# Reading a helical surface: an antibody Fv against a HEAT repeat domain-containing protein

Let's start with the surface the binder covers. The target is a HEAT repeat domain-containing protein from Streptomyces, and the face in question is mostly helical, with a few loop residues at its edges. Greasy side chains such as Leu67, Leu76 and Val77 lie among charged ones: acids at Asp42, Asp63, Glu70 and Asp74, and arginines at 45, 60 and 73. A good partner has to satisfy both characters.

The binder is an antibody Fv, with a heavy chain (HC) and a light chain (LC). Residues are numbered sequentially along each chain. Every structure and every outcome here is computed from modelled interfaces; nothing has been measured.

Target sequence: MGLTVRVERRIAEDFPGREGEVVGDLLTELVNHLTDRGDQEDKERIAAATLLCGQGRVDRLLDAVQLAKEDWRDVLVGAGLADAGWRERLEADFGPAASSG

Starting design, the first current lead: VH: QVQLVQSGAEVKKPGSSVKVSCKASGGTINSRTIGWVRQAPGQGLEWVGSVFIFYDITNYARKFQGRVTITADKSSNIAYMELTSLRFEDTAVYYCARVRFYSESISSNKFSALLDVWGQGTTVTVSS VL: QSALTQPPSASGSPGQSVTISCTGTYNEVGLYDYVSWYQQHAGKVPKLMIFEDSKRPSGVPDRFSGSKSGNTASLTVSGLQAEDEADYYCSSFDLKATRVVFGGGTKLTVL

Backbone model:
Amino acid sequence: MGLTVRVERRIAEDFPGREGEVVGDLLTELVNHLTDRGDQEDKERIAAATLLCGQGRVDRLLDAVQLAKEDWRDVLVGAGLADAGWRERLEADFGPAASSG
Amino acid sequence: QVQLVQSGAEVKKPGSSVKVSCKASGGTINSRTIGWVRQAPGQGLEWVGSVFIFYDITNYARKFQGRVTITADKSSNIAYMELTSLRFEDTAVYYCARVRFYSESISSNKFSALLDVWGQGTTVTVSS
Amino acid sequence: QSALTQPPSASGSPGQSVTISCTGTYNEVGLYDYVSWYQQHAGKVPKLMIFEDSKRPSGVPDRFSGSKSGNTASLTVSGLQAEDEADYYCSSFDLKATRVVFGGGTKLTVL
């Protein structure tokens, strides 16, 4: 199960180079930990919220991944992706969903 | 089990400031939200604001915007609430509380906030 | 101003049931997805009694029950006991504003 194109693009923007590869692996492992049969949209939402909580810093992202594993509710509320308007906010921060990705 | 222990009572003059501390023991608050609630004498509970400690994100009730600052020191496991430009009507007991978020499922988009652990309260008296 | 309206007082005799209402006062802040209830004895800190409309934390007796219908939540205390005399607050969460809202409180008297 992979990350979406817009999430991968944001990883590269926030974490250039080797750090981005590490972050990508951490977020992939996170979404696979939470649900193997879950909605891809749910996985993207949690991954995006976790990435936003990291604020471009690997040390914060490691902590955000651990928080999301313990309680995904906290990362969604903290990132502003918890309410029914979450898709519009995700699009504002990450761009529109790509038809290929 | 997390316990919250607050700093002692304060007597302040109008126009001054007060800073109340809230120390956690028996667990960390580093990945949690701490909220502040006040209660004026004979009155109900009133939300002041919160800090999402992990994110360094604060939210303040509109009534307190510009006068309150809520912070946390992750290394000491202490949260703080500072209220400035004190008025007589700021006389109240100020509580800190740990906030937990609850939701049945991610797709519901419905979340509740639970104040499940409370500090003992700090009485702030504003008098001339 | 509170968006949640409670009666200022309620009373009952030992053994009876008392229901305290909490109605959304519709404004910019009218969130009633989930309601929680807090009990506060005089001079004591509040205690969470009900969350998610009807769920009880561990240690809260089952004679405390919660329900919600439309824009009104209810706390029912059955088998009323003297120690139930306290103030009761409903609460909801405004998710968009990331803000907790409390009702005005209800003083429950046991006669």

## 1. HC I57V with LC K96R

Our first variant carries two conservative edits. HC Ile57, in CDR-H2, only grazes the target's Gly78, while LC Lys96, in CDR-L3, rests against Asp83.

Predicted affinity is essentially unchanged, so the starting design remains the current lead. Neither new side chain keeps a lasting target contact, though HC Phe54 now reaches the target's Leu67. Both edits preserve the character of the side chain, greasy for greasy and positive for positive, which may be why so little changes.

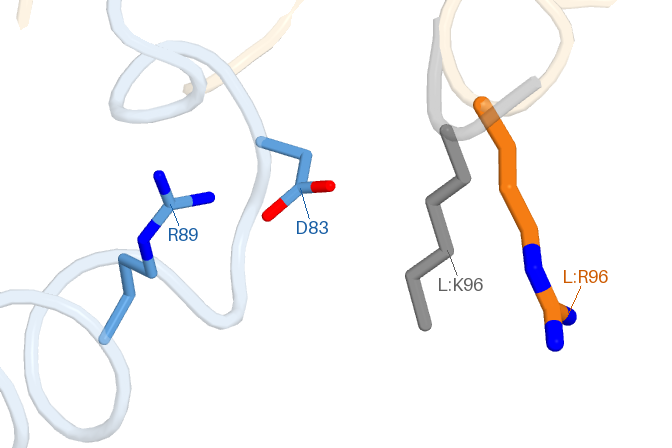
LC K96R, with the old side chain in gray, the new one in orange, and the target's Asp83 and Arg89 in blue. Each close-up shows one of several predicted models, with close polar atoms joined by dashes; some don't hold up in repeat predictions, and the text doesn't count them.

## 2. HC F101Y

Now a single edit in CDR-H3. HC Phe101 sits against the target's Asp74 and Val77, and tyrosine adds a hydroxyl to the same ring.

There is no real shift in predicted affinity, and the lead stays put. Tyr101 keeps Val77 but loses its packing on Asp74. Presumably the aromatic ring, common to both residues, does most of the work here.

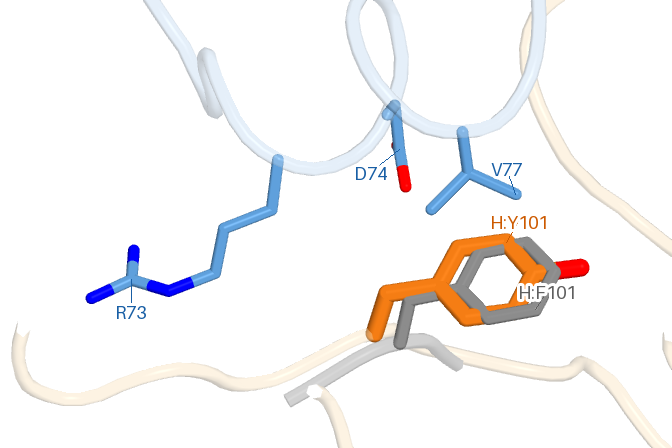
HC F101Y beside the target's Arg73, Asp74 and Val77.

## 3. HC I106V with LC L95I

HC Ile106, in CDR-H3, is a busy residue: it packs among the target's Asp42, Arg45, Ile46, Trp72 and Leu76, and its backbone hydrogen-bonds to Arg45. LC Leu95, in CDR-L3, touches Ala82 and Asp83. Both are trimmed or reshaped while staying greasy.

Predicted affinity holds level, and neither edit is carried forward. Val106 keeps the backbone bond but packs on fewer residues, while Ile95 adds Val77 to its contacts. HC Ser108 and Asn109 also gain hydrogen bonds, to Arg45 and Trp86, which may offset the lost packing.

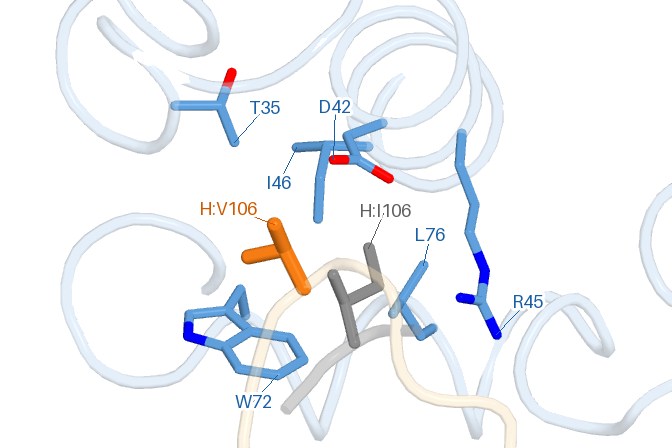
HC I106V from the paired variant, with the target's Thr35, Asp42, Arg45, Ile46, Trp72 and Leu76.

## 4. HC I106V

The same heavy-chain edit now stands alone, so we can see it without the light-chain change. The old isoleucine has the broad set of contacts just described.

Again, predicted affinity barely moves; Ile106 stays in the lead. Val106 keeps Asp42, Ile46, Trp72 and the backbone bond to Arg45, and the extra bonds from Ser108 and Asn109 return. A slightly smaller greasy side chain seems to be tolerated here.

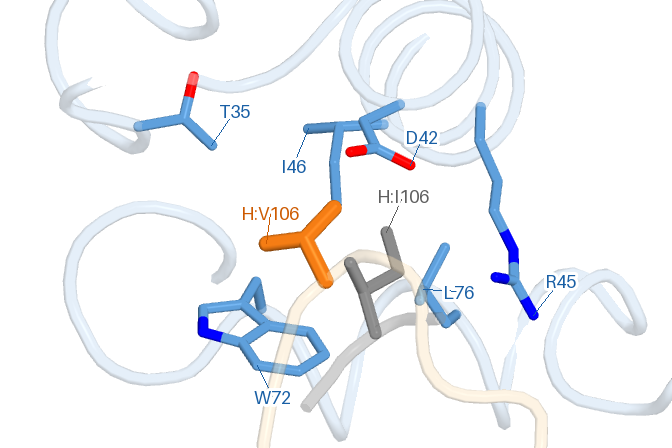
HC I106V on its own, with the target's Asp42, Arg45, Ile46, Trp72 and Leu76 among the residues drawn.

## 5. HC S105A

Next door in CDR-H3, HC Ser105 makes only a glancing contact with the target's Trp72. The edit removes its hydroxyl.

The prediction is a tie, and the current lead keeps its serine. Ala105 brushes Trp72 just as lightly, while HC Phe54, some distance away, loses its contact with Cys53. The hydroxyl was making no listed hydrogen bond to the target, so its loss probably costs little.

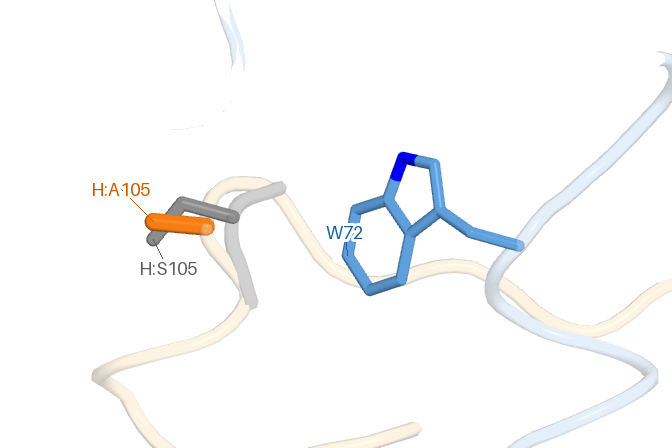
HC S105A next to the target's Trp72.

## 6. HC I57L with HC R100H

Two peripheral residues change together. HC Ile57 lightly touches Gly78, and HC Arg100, in CDR-H3, does the same to the target's Asp71.

Predicted affinity comes out about even, and neither edit is kept. Leu57 grazes Gln55 as well as Gly78; His100 has no lasting contact, and Phe54 again loses Cys53. With such light contacts at the outset, both positions probably have little to lose.

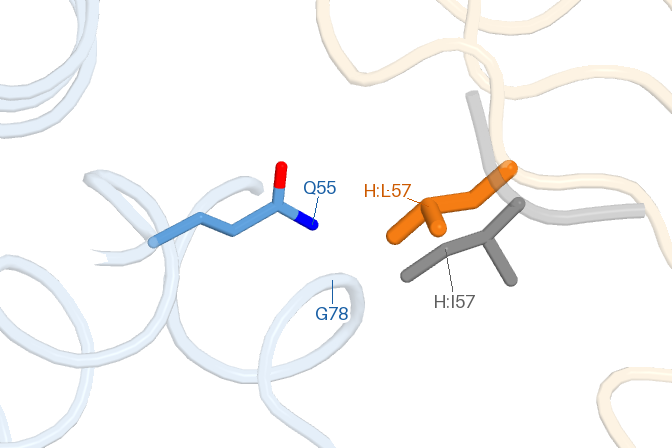
HC I57L near the target's Gln55 and Gly78.

## 7. HC S31I with LC L95W

Here a small polar residue becomes greasy, and a greasy one becomes much larger. HC Ser31, in CDR-H1, lightly touches the target's Leu67 and Asp74. LC Leu95 packs on Ala82 and Asp83.

Predicted affinity decreases sharply, and both edits are dropped. The model no longer places the binder reliably, so there are no new contacts to interpret. Tryptophan's bulk or the loss of polarity at 31 could be responsible, but the pair can't tell us which.

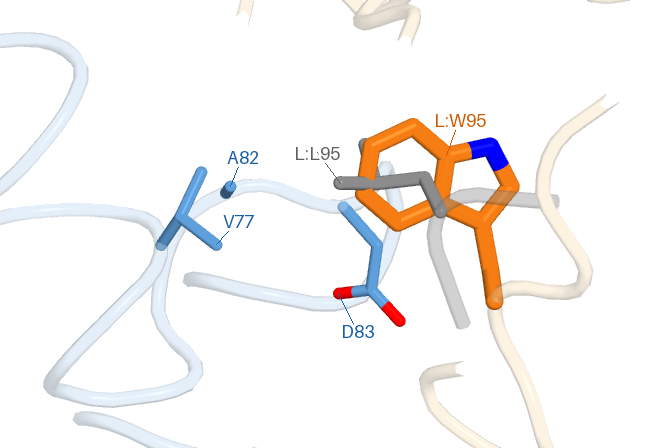
LC L95W with the target's Val77, Ala82 and Asp83.

## 8. HC S31V with HC S103Q

HC Ser31 turns greasy again, this time as valine. Alongside it, HC Ser103 in CDR-H3 becomes the longer glutamine; the serine packs on the target's Arg73 and makes a backbone hydrogen bond to it.

The outcome is another large predicted decrease, leaving the lead as it was. The modelled placement is too uncertain to read contacts from. Glutamine's extra length may crowd the spot beside Arg73, but the edit at 31 is an equally open suspect.

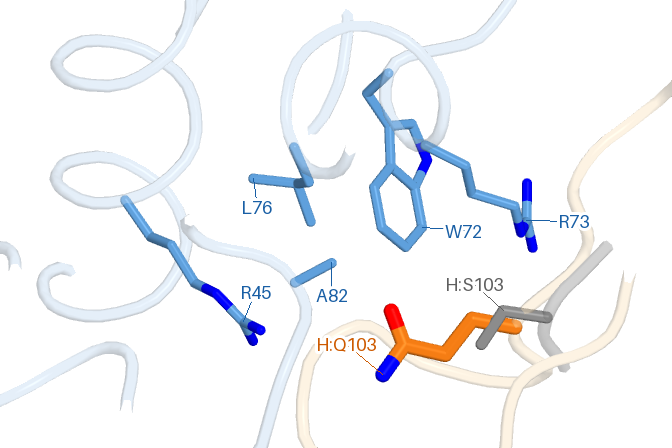
HC S103Q with the target's Arg45, Trp72, Arg73, Leu76 and Ala82.

## 9. HC R32N with LC K96Y

Both edits remove a positive charge. HC Arg32, in CDR-H1, forms a salt bridge with the target's Asp74, and LC Lys96 rests against Asp83.

The computed affinity falls steeply, and both original residues stay. Once more the pose is unreliable, so we have no replacement contacts to discuss. Taking positive charge away from an acidic patch is a likely contributor, though the two edits can't be separated.

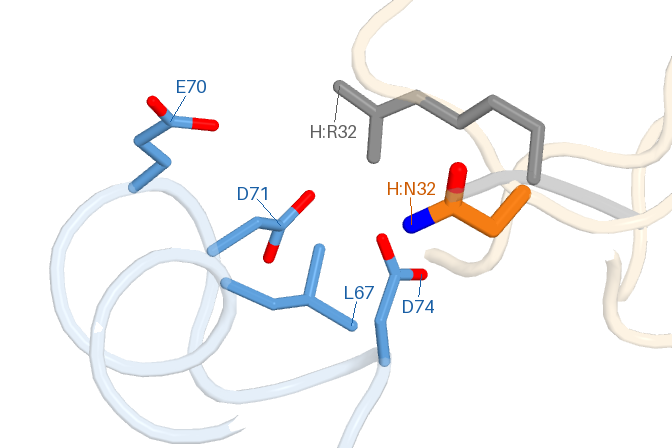
HC R32N with the target's Leu67, Glu70, Asp71 and Asp74.

## 10. HC Y55N

One edit, in CDR-H2. HC Tyr55 lays its ring against the target's Cys53 and Gly78. Asparagine is smaller and gives up the ring for an amide. What would you guess?

Predicted affinity increases, and Y55N is carried into the new current lead. The Asn55 side chain hydrogen-bonds to the backbone of Gly78, while its own backbone bonds to Gln55 and Arg60. Nearby, HC Lys74, formerly close to the like-charged Arg60, now forms a salt bridge with Asp63. The smaller, polar side chain probably suits this hydrogen-bonding stretch better than a bulky ring.

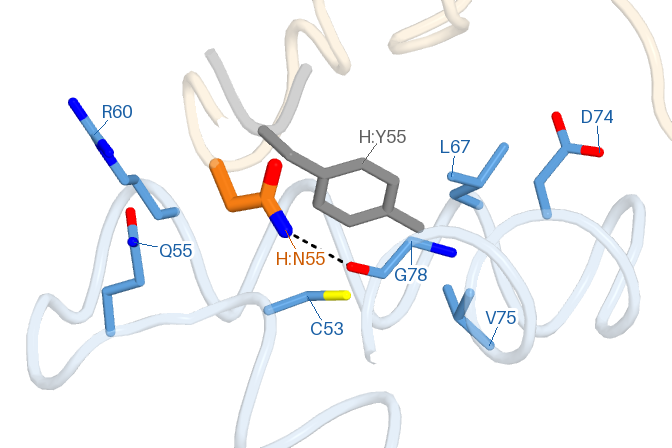
HC Y55N with the target's Cys53, Gln55, Arg60 and Gly78 among the residues drawn.

## 11. HC F52Y with HC F111P

Two phenylalanines change on the Asn55 background. HC Phe52, in CDR-H2, packs on the target's Val77 and Gly78. HC Phe111, in CDR-H3, covers Trp72, Arg73, Leu76, Val77 and Ala82.

Predicted affinity drops a long way, and the lead keeps both phenylalanines. No dependable pose remains. Proline has no aromatic ring to cover that broad patch, which may matter, but F52Y could also contribute.

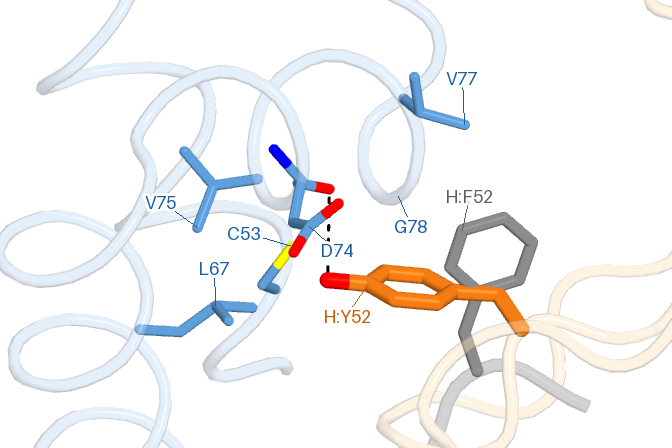
HC F52Y with the target's Cys53, Leu67, Asp74, Val75, Val77 and Gly78.

## 12. HC I106L

We return to HC Ile106, still packed among Asp42, Arg45, Ile46, Trp72 and Leu76. Leucine has the same number of atoms, arranged differently.

This time predicted affinity decreases, and isoleucine stays in the lead. Leu106 keeps the backbone bond to Arg45 but no longer packs on Ile46 or Leu76. Those losses don't fully explain the result, because valine gave up packing at this position too and held level.

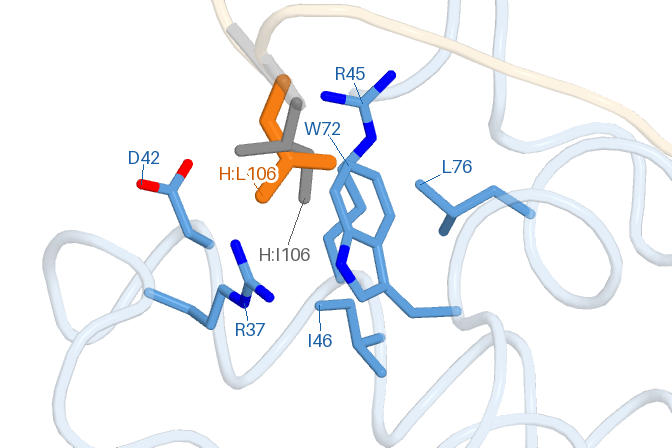
HC I106L with the target's Arg37, Asp42, Arg45, Ile46, Trp72 and Leu76.

## 13. HC D56Q with HC I106G

In the current lead, HC Asp56 in CDR-H2 makes a salt bridge with the target's Arg60. That charge goes, and at the same time Ile106 loses its whole side chain.

The model predicts weaker binding, so neither edit is adopted. Gln56 and Gly106 both lack lasting target contacts, and Lys74 loses its salt bridge with Asp63. Phe54 picks up new contacts with Arg60 and Asp63, evidently not enough to compensate. Lost charge pairing and lost greasy packing are both plausible causes.

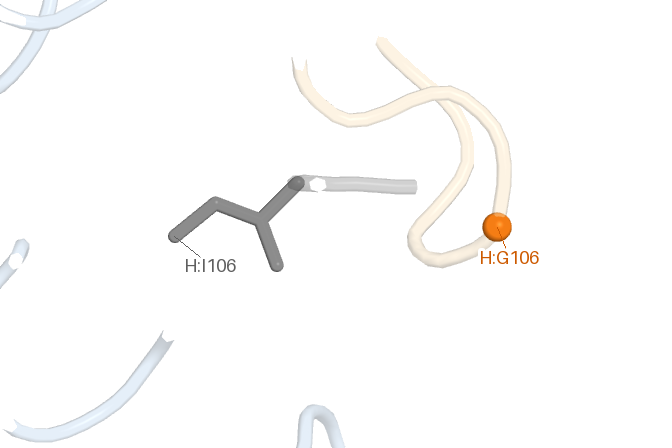
HC I106G, with the old binder laid onto the new pose and no target residue close enough to be drawn.

## 14. HC S31R with HC F111Y

HC Ser31 changes again, now to a long, positively charged arginine; in the lead it only skims Asp63 and Leu67. HC Phe111, with its broad greasy footprint, gains a hydroxyl as tyrosine.

Predicted affinity rises, and both edits enter the new current lead. Arg31 packs on Leu67 and forms a salt bridge with Glu70, while Tyr111 keeps Arg73, Val77 and Ala82. The salt bridges from Asp56 to Arg60 and from Lys74 to Asp63 disappear in this model. The new charge pairing at 31 is a reasonable explanation, but the edits arrive together and share the credit.

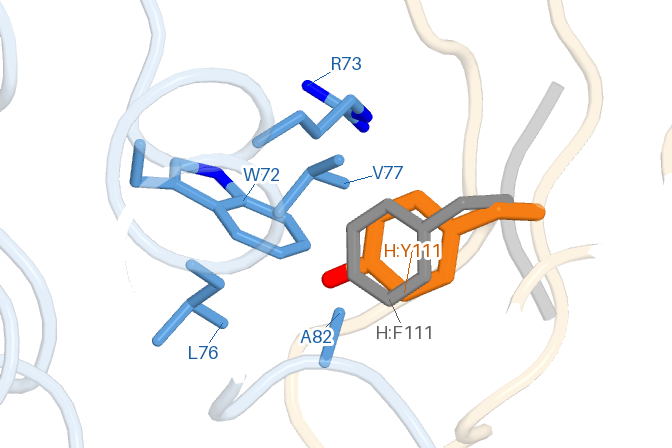
HC F111Y with the target's Trp72, Arg73, Leu76, Val77 and Ala82.

## 15. HC F101Y with HC Y111P

F101Y comes back, accompanied by proline at 111. In the lead, Phe101 touches Asp74 and Val77, and Tyr111 touches Arg73, Val77 and Ala82.

The result is a predicted loss of affinity, and the lead is unchanged. Tyr101 retains both of its contacts, whereas Pro111 keeps only Ala82, and Ser103 stops packing on Arg73. Since F101Y was neutral alone in the starting design, the missing ring at 111 is the likelier problem.

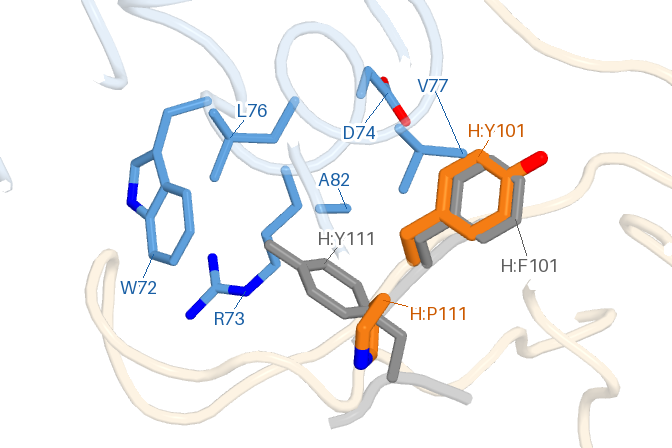
HC F101Y and Y111P with the target's Trp72, Arg73, Asp74, Leu76, Val77 and Ala82.

## 16. HC F54V with HC F101Y

F101Y appears once more, now beside a reduction in CDR-H2. HC Phe54 packs on the target's Cys53, Asp63 and Ala64, with a backbone hydrogen bond to Arg60. Valine is much smaller.

Predicted affinity improves, and both edits join the current lead. Val54 sits against Arg60, Asp63 and Ala64, and Tyr101 keeps its contacts. Phe52 gains Cys53, and Asn55 gains a side-chain bond to the backbone of Cys53 plus a backbone bond to Arg60. Less bulk at 54 may let these neighbors settle closer, though the edits were not tested apart in this lead.

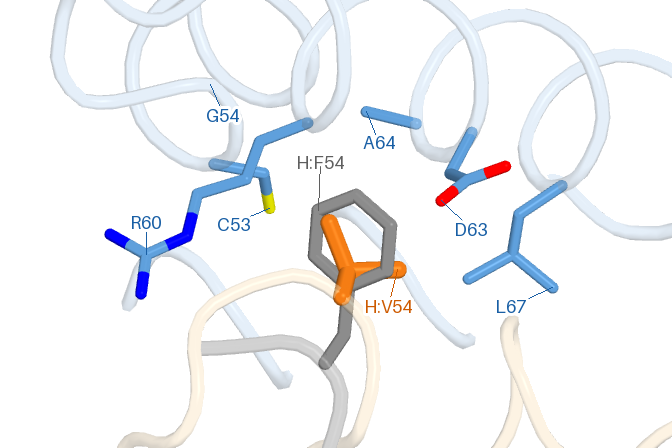
HC F54V with the target's Cys53, Gly54, Arg60, Asp63, Ala64 and Leu67.

## 17. HC N55P with HC Y101F

One edit replaces HC Asn55, which now bonds to the backbone of Cys53 and, through its own backbone, to Arg60. The other returns Tyr101 to phenylalanine.

Predicted affinity decreases, and the lead keeps Asn55 and Tyr101. Pro55 still packs on Cys53, Gln55 and Gly78, but both of asparagine's hydrogen bonds are gone. Phe101 holds the same contacts as tyrosine, so the loss of polar bonding at 55 is the more likely cause.

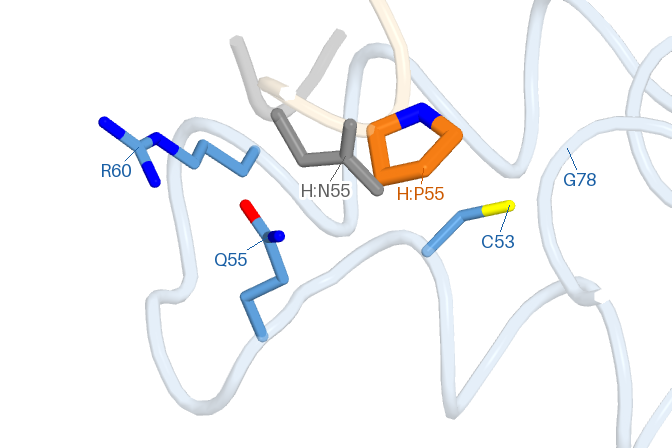
HC N55P with the target's Cys53, Gln55, Arg60 and Gly78.

## The final design

The current lead is now the overall best, with a predicted affinity far above the starting design's. It carries S31R, F54V, Y55N, F101Y and F111Y, all in HC; LC is unchanged.

Final design: VH: QVQLVQSGAEVKKPGSSVKVSCKASGGTINRRTIGWVRQAPGQGLEWVGSVFIVNDITNYARKFQGRVTITADKSSNIAYMELTSLRFEDTAVYYCARVRYYSESISSNKYSALLDVWGQGTTVTVSS VL: QSALTQPPSASGSPGQSVTISCTGTYNEVGLYDYVSWYQQHAGKVPKLMIFEDSKRPSGVPDRFSGSKSGNTASLTVSGLQAEDEADYYCSSFDLKATRVVFGGGTKLTVL

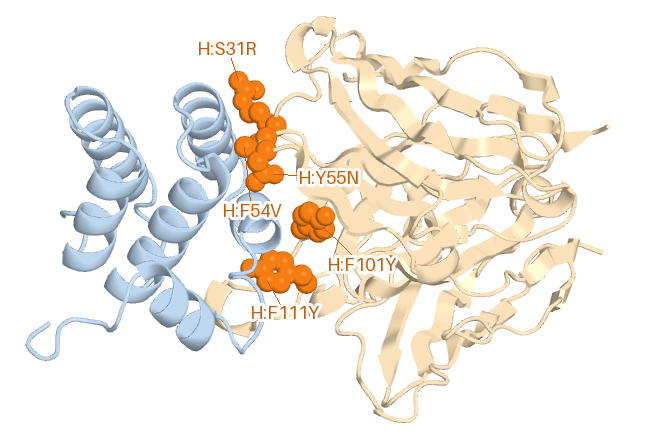
The whole final complex, with the target in pale blue, the binder in pale orange, and the side chains that differ from the start as orange spheres.

## What this target wants from a binder

The predictions favor positive charge from CDR-H1 facing the target's acids. In the final model, HC Arg31 pairs with Glu70, and Arg32 with Asp71 and Asp74. Greasy residues at 31 appear only in failing pairs, so caution is sensible there, not certainty.

In CDR-H2, position 55 favors a small side chain that can hydrogen-bond: asparagine beats tyrosine in a clean test, and proline does worse in a pair. Compact, greasy valine looks good at 54, and an acid at 56 can pair with Arg60, though neither was isolated.

In CDR-H3, position 106 wants isoleucine or valine; leucine does worse alone, and glycine does worse in a pair. Position 111 favors an aromatic ring, since proline sits in two losing pairs. Either phenylalanine or tyrosine seems to serve at 101. Ser103 is best left small until glutamine is tested alone.

The light chain plays a smaller part, with Leu95 and Lys96 near Ala82 and Asp83. Similar replacements are tolerated there, while large aromatic ones appear only in failing pairs. Overall, the predictions favor matching charge at the acidic edge, keeping greasy packing in the middle, and avoiding bulk where a small polar residue can bond.